Researcher: What surface does this nanobody cover on SigS, an RNA polymerase sigma factor from Staphylococcus aureus?

The target sequence is: MKFNDVYNKHHKIIHHLLKKYNISYNYDEYYQLLLIKMWQLSQIYKPSSKQSLSSFLFTRLNFYLIDLFRQQNQLKDVILCENNSPTLTEQPTYFNEHDLRLQDIFKLLNQRERLWLKLYLEGYKQFEIAEIMSLSLSTIKLIKMSVKRKCQHNFN

The starting binder is: EVQLVESGGGLVQPGGSLTLSCAASGFTVSDYTMAWYRQAPGKKRELVAGIDEDGRIFYMDSVKGRFTISRDNAKNSVYLQMNSLRAEDTAVYYCARFNLNPIVPGDYSHWGQGTLVTVSS

Predicted starting complex, target first:
Amino acid sequence: MKFNDVYNKHHKIIHHLLKKYNISYNYDEYYQLLLIKMWQLSQIYKPSSKQSLSSFLFTRLNFYLIDLFRQQNQLKDVILCENNSPTLTEQPTYFNEHDLRLQDIFKLLNQRERLWLKLYLEGYKQFEIAEIMSLSLSTIKLIKMSVKRKCQHNFN
Amino acid sequence: EVQLVESGGGLVQPGGSLTLSCAASGFTVSDYTMAWYRQAPGKKRELVAGIDEDGRIFYMDSVKGRFTISRDNAKNSVYLQMNSLRAEDTAVYYCARFNLNPIVPGDYSHWGQGTLVTVSS
């Protein structure tokens, strides 16, 4: 399926979502952002699935917007990544010290790695992260390995 | 500081070719979705082509088969090879970087200054 056909048939989903969330400030910027995301989603859609393309795009773009707003609101509550350690979850003694170290880690990570890490810390499984990020599971494994290496390098 | 500098625009006859360049600084182009947009006089800005972090490429139908987007990671640059140019391709062409997963609220897109392409007999 060519992207232009997807765009012509489904671009109104973007307008609908922006209206749904009352996004009037920076409307054009959000529109272009969602357009690029819609292209990425169209590349991973499987025609054999029970879900229609229209439903798939709406669901994933809606989730993307919600997650984008959540990430922006949650920056101050980020949990530190540890080398070869258990998942960074629910360790109440780490919060203040790990905020400073996490800022240093985020400076070393590219944007895809940062999103992967945030989703991982929120408890998403790797296949769910792959779907959210519009990437293959093998690509997600490479991102995970890169994050682990950067965390190990800077904490060892 | 993020900067995108387009070059390579000019006057060309219909059927001719041009190569646009987008030199990036302040970030690594392979870490982001990069796109070319264009804006004809009196019209809204429109998407032309894009390349993502994994090298996946897309084109709008109006340019597919005639334009080719590419990325050179060693030069930190993105290119648009334009062939079989038509009068309707006349526009200011912009390079854009999209930050689909921003850490800083509102840091979604950055745009270059644009380069003019004129297709005229």
């Amino acid at each position: 399926m060519k992207f232009n056909d997807v765009y012509n048939k489904h671009h109104k989903i973007i307008h609908h979502l922006l209206k749904k969330y009352n996004i009037s400030y920076n409307y054009d910027e959000y529109y272009q952002l969602l357009l690029i995301k819609m292209w990425q989603l169209s590349q991973i859609y499987k025609p054999s699935s029970k879900q229609s393309l229209s439903s798939f795009l709406f669901t994933r773009l809606n989730f993307y917007l919600i997650d984008l707003f959540r990430q922006q609101n949650q920056l101050k509550d980020v949990i530190l990544c540890e080398n070869n350690s258990p998942t960074l979850t629910e360790q109440p003694t780490y919060f203040n010290e790990h905020d400073l170290r996490l800022q240093d880690i985020f400076k070393l990570l590219n944007q895809r790695e940062r999103l992967w890490l945030k989703l991982y810390l929120e408890g998403y499984k790797q296949f769910e992260i792959a779907e959210i990020m519009s990437l293959s599971l093998s690509t997600i494994k490479l991102i995970k390995m890169s994050v682990k290496r950067k965390c190990q390098h800077n904490f060892n | 500081e993020v900067q995108l500098v387009e070059s390579g625009g000019g006057l060309v006859q219909p059927g001719g070719s041009l190569t646009l360049s987008c030199a990036a600084s302040g970030f690594t182009v392979s870490d982001y979705t990069m796109a070319w947009y264009r804006q004809a006089p009196g019209k809204k800005r429109e998407l032309v082509a894009g390349i993502d972090e994994d090298g996946r490429i897309f084109y709008m139908d109006s340019v597919k088969g005639r334009f080719t987007i590419s990325r050179d990671n060693a030069k930190n640059s993105v290119y648009l090879q334009m062939n079989s140019l038509r009068a309707e391709d006349t526009a200011v062409y912009y390079c854009a970087r999209f930050n689909l997963n921003p850490i800083v609220p509102g840091d979604y897109s950055h745009w270059g200054q644009g380069t003019l392409v004129t297709v005229s007999s």

Modeller: It covers a largely helical face, including the target's Leu33, Ile36 and Trp39, and reaches toward Gln111 and Arg112. Numbering is sequential along each chain, with no antibody scheme. Every structure and outcome here is computed, not measured.

Researcher: What do Asp52Asn and Tyr108Arg do to the template, the best design so far?

Modeller: Binder Asp52 in CDR2 rests on the target's Trp39, while Tyr108 in CDR3 contacts its Glu29, Tyr30, Leu33, Leu68 and Gln72. The pair ranks lower. In a different pose, Asn52 keeps its contact but Arg108 only grazes target Gln71, so lost packing may be the cost.

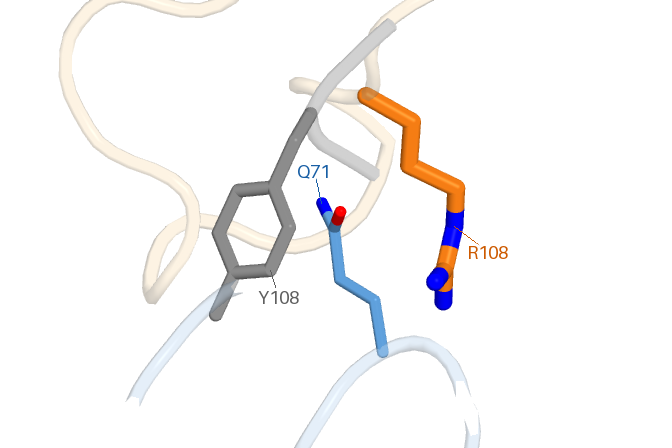
Tyr108Arg near target Gln71, with the old binder overlaid on the new pose, the old side chain gray, the new orange and the target blue. Each close-up shows one of several predicted models, with close polar atoms joined by dashes; the discussion ignores those that don't recur across predictions.

Researcher: And Glu53Tyr in CDR2?

Modeller: Glu53 lies against the target's Arg112. This swap is predicted to destabilize the complex. Tyrosine hydrogen-bonds to the backbone of target Ile132, but the pose shifts and binder Thr33 loses target Ile36 and Gln40, probably a poor trade.

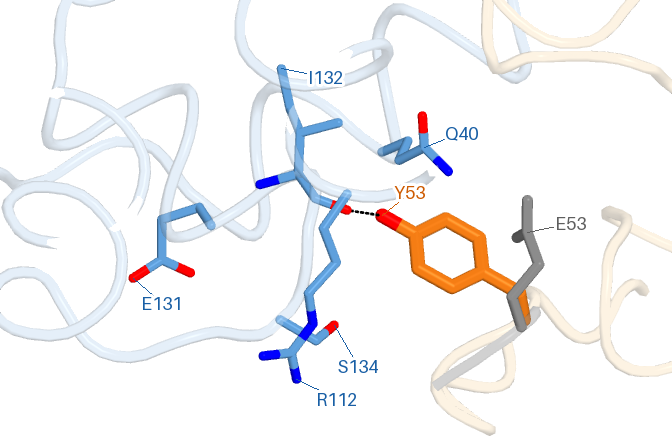
Glu53Tyr with target Arg112, Ile132 and Ser134.

Researcher: What about Asn101Tyr with Ser109Tyr in CDR3?

Modeller: Asn101 touches the target's Gln111 and Leu115, and Ser109 hydrogen-bonds to its Glu29. The variant ranks lower. No reliable pose emerges, so contacts cannot explain why.

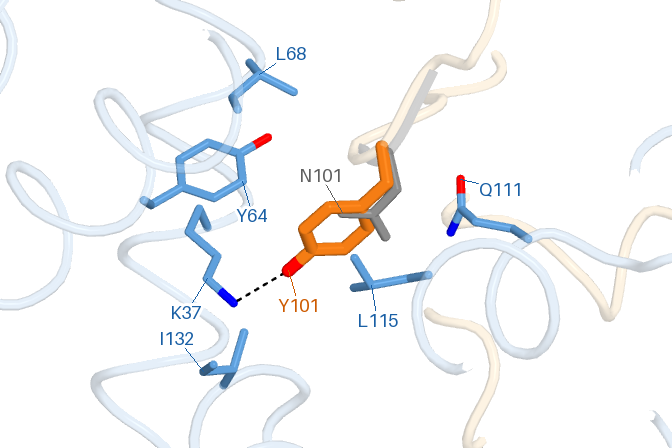
Asn101Tyr with target Tyr64, Gln111 and Leu115.

Researcher: Suppose Asn101Tyr comes with Arg56Leu instead?

Modeller: Arg56 in CDR2 leans on the target's Trp39, and Asn101 on its Gln111 and Leu115. This also ranks lower. Tyr101 hydrogen-bonds to target Lys37 and Glu122, but the pose shifts and binder Asp54 loses its salt bridge to target Arg112. The displacement may outweigh the new bonds.

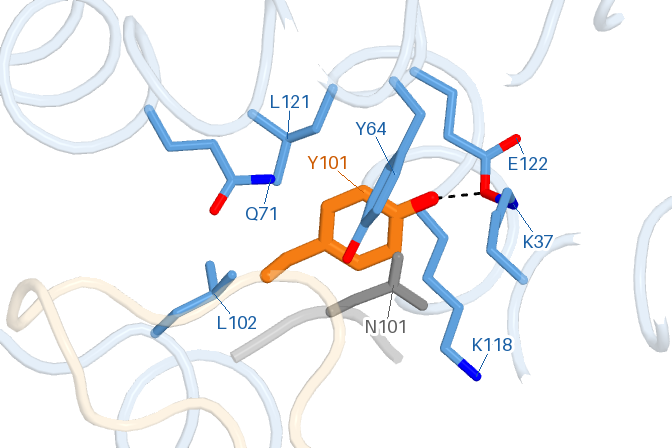
Asn101Tyr with target Lys37, Tyr64 and Glu122.

Researcher: How do Asn99Tyr and Asn101Ser fare?

Modeller: Both CDR3 asparagines meet the target's Gln111, Asn99 through a hydrogen bond. Replacing them is predicted to destabilize the complex greatly. The binder's placement becomes too uncertain to suggest a cause.

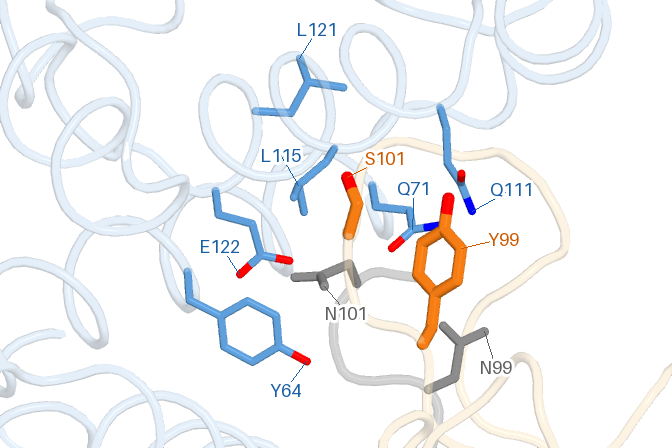
Asn99Tyr and Asn101Ser with target Tyr64, Gln111 and Leu115.

Researcher: And Arg56Met alone?

Modeller: That replaces the arginine lying on target Trp39. It ranks far lower. Again there is no dependable pose, leaving the drop unexplained and the starting design as the template.

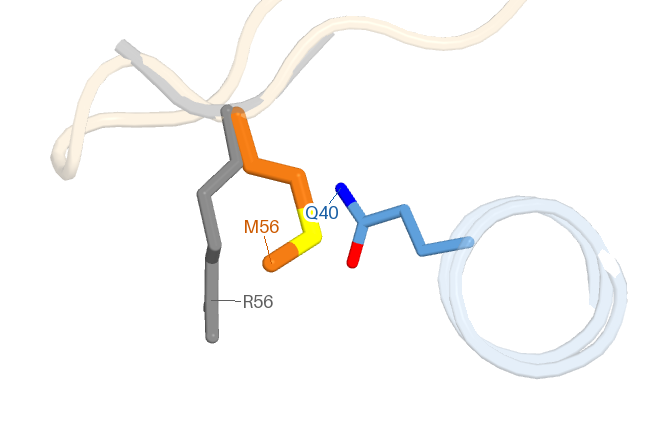
Arg56Met near target Gln40, with the old binder overlaid on the new pose.

Researcher: What happens with Asp52Asn and Ser109Ile?

Modeller: Asp52 touches the target's Trp39, and Ser109 hydrogen-bonds to its Glu29. The pair ranks higher and becomes the template. Asn52 stays on Trp39 and Ile109 packs against Glu29, while CDR2 lets go of target Arg112. A neutral amide may suit the aromatic ring, and isoleucine offers more nonpolar surface, but neither effect is isolated.

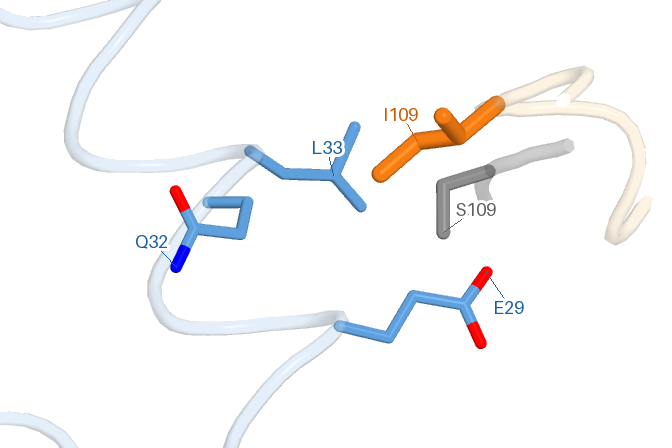
Ser109Ile with target Glu29, Gln32 and Leu33.

Researcher: What about Phe58Leu with Tyr108Arg?

Modeller: Phe58 in CDR2 now contacts the target's Phe3, Ile36 and Trp39, and Tyr108 its Leu33 and Leu68. These swaps are predicted to stabilize the complex, and both are kept. Leu58 retains Phe3 and Trp39. Arg108 holds both leucines, adding a salt bridge to target Glu29 and hydrogen bonds to target Tyr30 and the Leu68 backbone. Arginine's long stem and charged tip may suit this mixed surface, though the first round suggests any benefit depends on context.

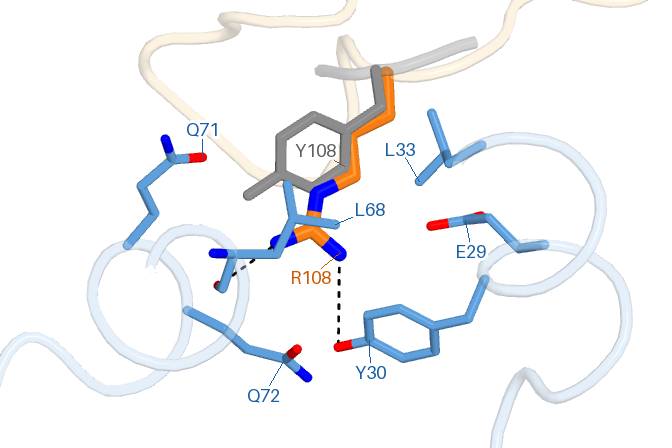
Tyr108Arg with target Glu29, Tyr30, Leu33 and Leu68.

Researcher: What does Thr33Val do in CDR1?

Modeller: Thr33 sits against the target's Ile36 and Trp39. The ranking hardly moves, so the template stays. Valine keeps the Ile36 contact, suggesting that a similar size is enough without the hydroxyl.

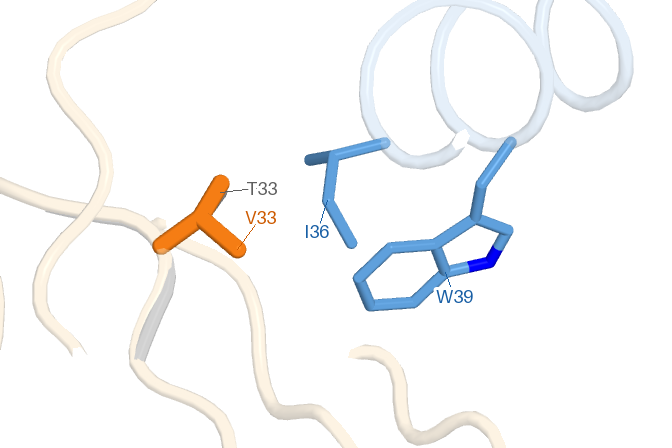
Thr33Val with target Ile36 and Trp39, the old binder overlaid on the new pose.

Researcher: And Ile51Gln with Glu53Ser?

Modeller: In CDR2, Ile51 only brushes the target's Trp39, and Glu53 its Gln40. The variant ranks about level and is not kept. Gln51 remains marginal and Ser53 finds no steady partner, so both positions probably contribute little here.

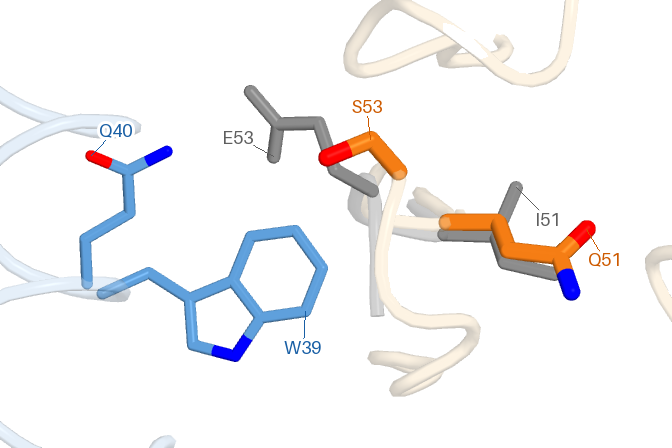
Ile51Gln and Glu53Ser with target Trp39 and Gln40.

Researcher: How about Leu58Trp and Tyr59Gln?

Modeller: Leu58 touches the target's Phe3 and Trp39, while the backbone of Tyr59 hydrogen-bonds to its Asn4. Predicted stability is essentially unchanged, and the template stands. Those contacts all persist, plausibly because tryptophan covers the same rings and a backbone bond needs no particular side chain.

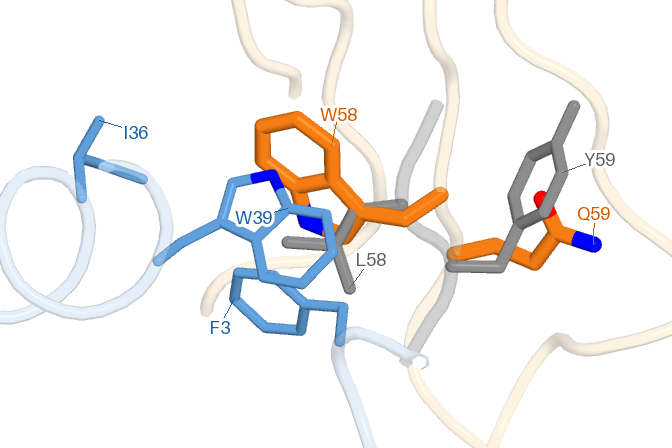
Leu58Trp and Tyr59Gln with target Phe3, Ile36 and Trp39, the old binder overlaid on the new pose.

Researcher: What follows from Gly50Phe?

Modeller: Gly50 in CDR2 scarcely reaches the target's Trp39. The swap ranks far lower. Phenylalanine meets target Leu35 and Ile36, but the binder's Leu47, Asn52 and Met60 lose their respective contacts with target Leu35, Gln43 and Tyr7. The ring may wedge its neighbours away.

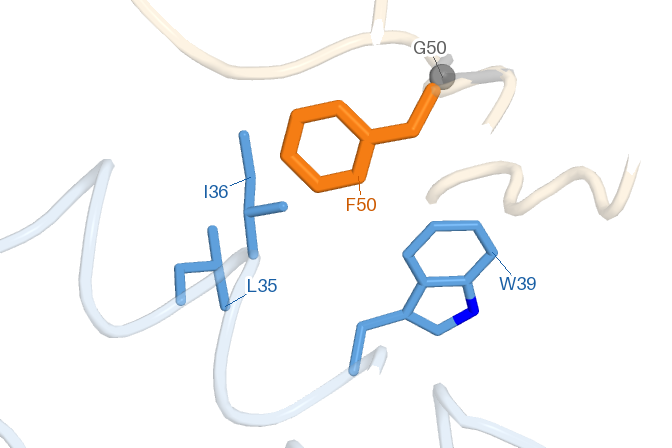
Gly50Phe with target Leu35, Ile36 and Trp39, the old binder overlaid on the new pose.

Researcher: And Pro102Asn in CDR3?

Modeller: Pro102 just grazes the target's Gln71. The change is predicted to destabilize the complex. Asparagine touches no more than proline, yet binder Arg108 loses its polar links to target Glu29 and Tyr30. Proline's rigidity may help shape the loop.

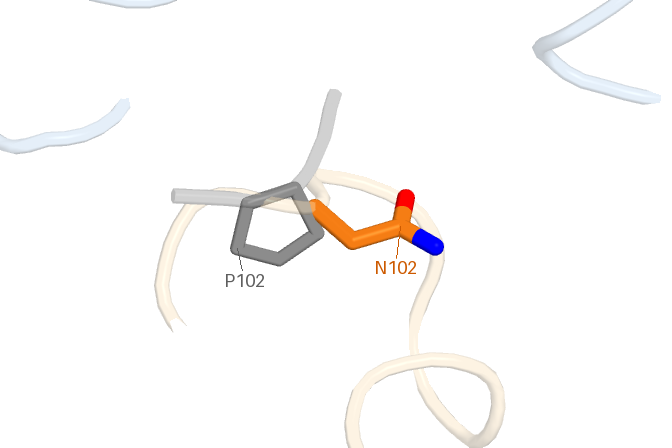
Pro102Asn, with the old binder overlaid on the new pose and no target residue near enough to draw.

Researcher: What about Thr33Trp?

Modeller: Thr33 contacts the target's Ile36 and Trp39. With tryptophan, the design ranks far lower. It touches the same two residues, so the contacts say little. Since valine is tolerated, excess bulk is a reasonable guess.

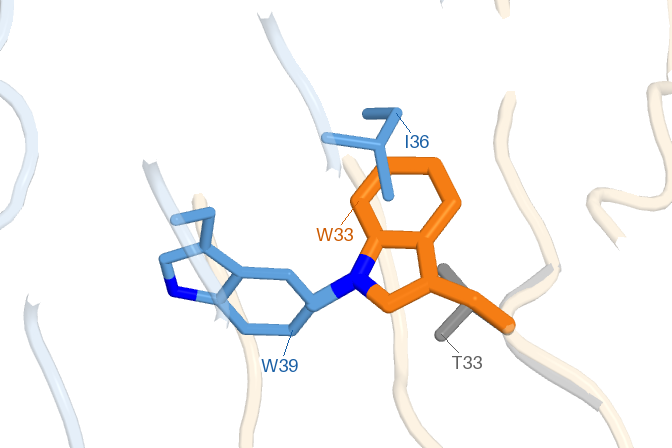
Thr33Trp with target Ile36 and Trp39, the old binder overlaid on the new pose.

Researcher: How does Gly50Phe do alongside Arg108Leu?

Modeller: Gly50 is barely within reach of target Trp39, while Arg108 engages target Glu29, Tyr30, Leu33 and Leu68. A large destabilization is predicted. Phe50 presses on target Ile36 and Trp39, and Leu108 keeps some packing but no polar bonds. Gly50Phe is very costly alone, so the leucine's share is unclear.

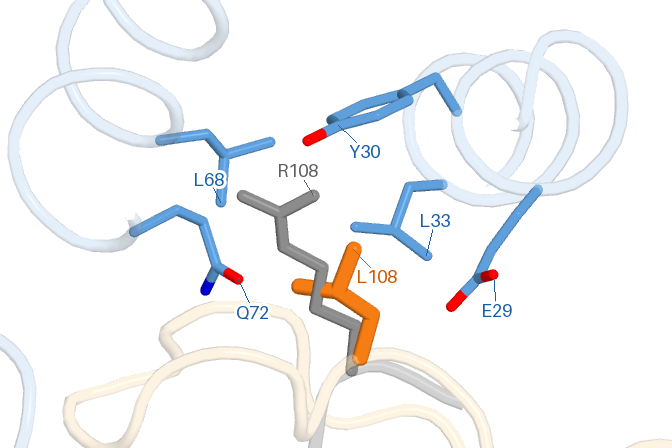
Arg108Leu with target Glu29, Tyr30 and Leu33, the old binder overlaid on the new pose.

Researcher: And Ile103Arg?

Modeller: Ile103 in CDR3 has no consistent target contact in this template. The swap ranks higher and is carried forward. Arg103 forms a salt bridge with the target's Asp67, and the pose shifts so that binder Pro102 settles on target Tyr64, Asp67 and Leu68. The charge pair likely anchors the loop.

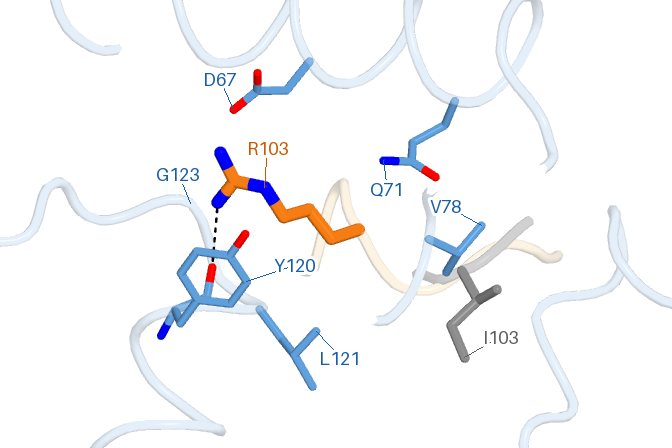
Ile103Arg with target Asp67 and Gln71, the old binder overlaid on the new pose.

Researcher: What does Arg56Ser do?

Modeller: Arg56 now lies against the target's Gln43. The variant ranks about the same and is not adopted. Serine hydrogen-bonds to that glutamine, perhaps an even exchange. Methionine's large penalty arises in the starting template, so tolerance here may depend on both side chain and surroundings.

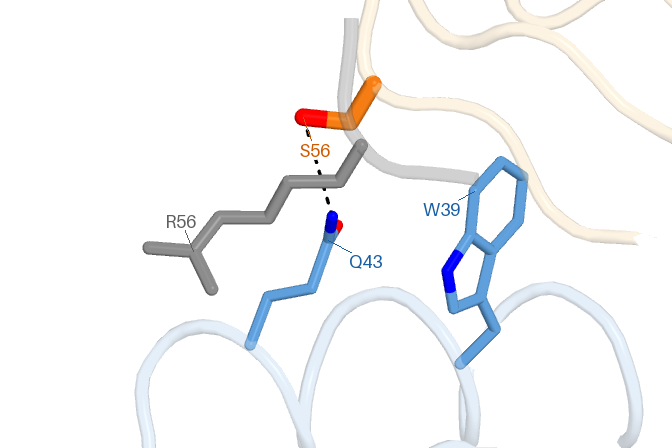
Arg56Ser with target Trp39 and Gln43.

Researcher: How about Ile57Phe with Phe98Val?

Modeller: Ile57 in CDR2 skims the target's Trp39, and Phe98 in CDR3 covers its Gln32, Leu33 and Ile36. The result is roughly a tie, leaving the template in place. Phe57 stays peripheral, Val98 keeps only Ile36, and binder Tyr37 loses its hydrogen bond to Gln32. New contacts elsewhere, including a salt bridge from binder Asp54 to target Lys118, may compensate.

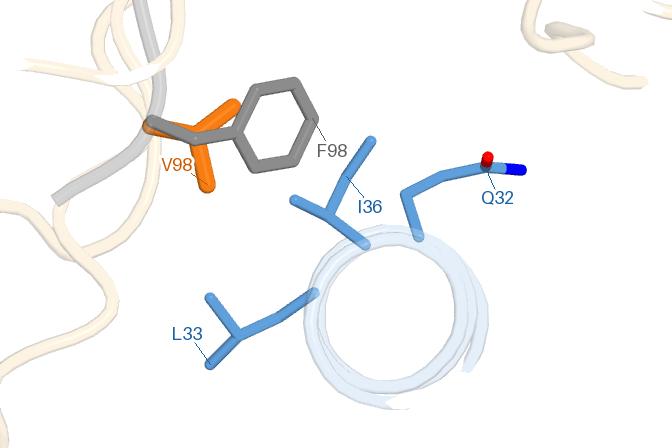
Phe98Val with target Gln32, Leu33 and Ile36.

Researcher: And Arg108Ile with Ile109Asn?

Modeller: Arg108 rests on the target's Leu33 and Leu68, and Ile109 on its Glu29, Gln32 and Leu33. Together the swaps are predicted to destabilize the complex sharply. The pose shifts, leaving Ile108 on target Gln71 and Asn109 on Leu33 alone. Reduced packing around the leucines is a likely cause, though the two effects cannot be separated.

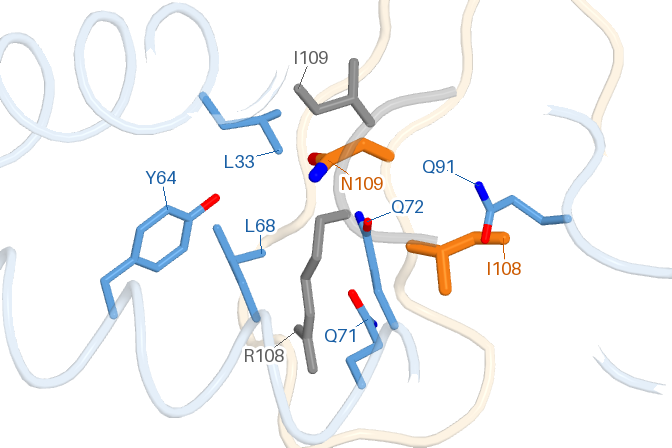
Arg108Ile and Ile109Asn with target Leu33, Leu68 and Gln71, the old binder overlaid on the new pose.

Researcher: Which design leads overall?

Modeller: The one carrying Asp52Asn, Phe58Leu, Ile103Arg, Tyr108Arg and Ser109Ile. It ranks far higher than the start, and its interface is confidently predicted.

Its sequence is: EVQLVESGGGLVQPGGSLTLSCAASGFTVSDYTMAWYRQAPGKKRELVAGINEDGRILYMDSVKGRFTISRDNAKNSVYLQMNSLRAEDTAVYYCARFNLNPRVPGDRIHWGQGTLVTVSS

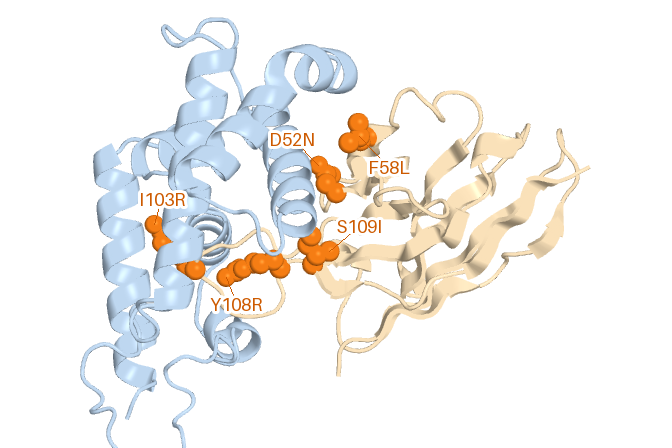
The whole final complex, with the target pale blue, the binder pale orange and side chains that differ from the start as orange spheres.

Researcher: So what does this target want from a binder?

Modeller: The predictions favor nonpolar cover over the target's Phe3, Leu33, Ile36 and Trp39, supplied by binder Leu47, Leu58, Phe98 and Leu100. There is some latitude, since paired swaps tolerate tryptophan at 58 and valine at 98. Around that patch, binder Tyr37, Asn52 and Asp61 hydrogen-bond to target Gln32, Gln43 and Asn4, respectively.

In CDR3 they favor proline at 102, a positive charge at 103 facing target Asp67, a long arginine at 108 across target Leu33 and Leu68, and a nonpolar isoleucine at 109. Of the retained swaps, only Ile103Arg shows its predicted benefit alone.

They also favor keeping binder positions 33 and 50 small. What they disfavor is a large aromatic ring at either, losing the proline at 102, or trading Arg108 and Ile109 together for residues that pack less against the target's helices.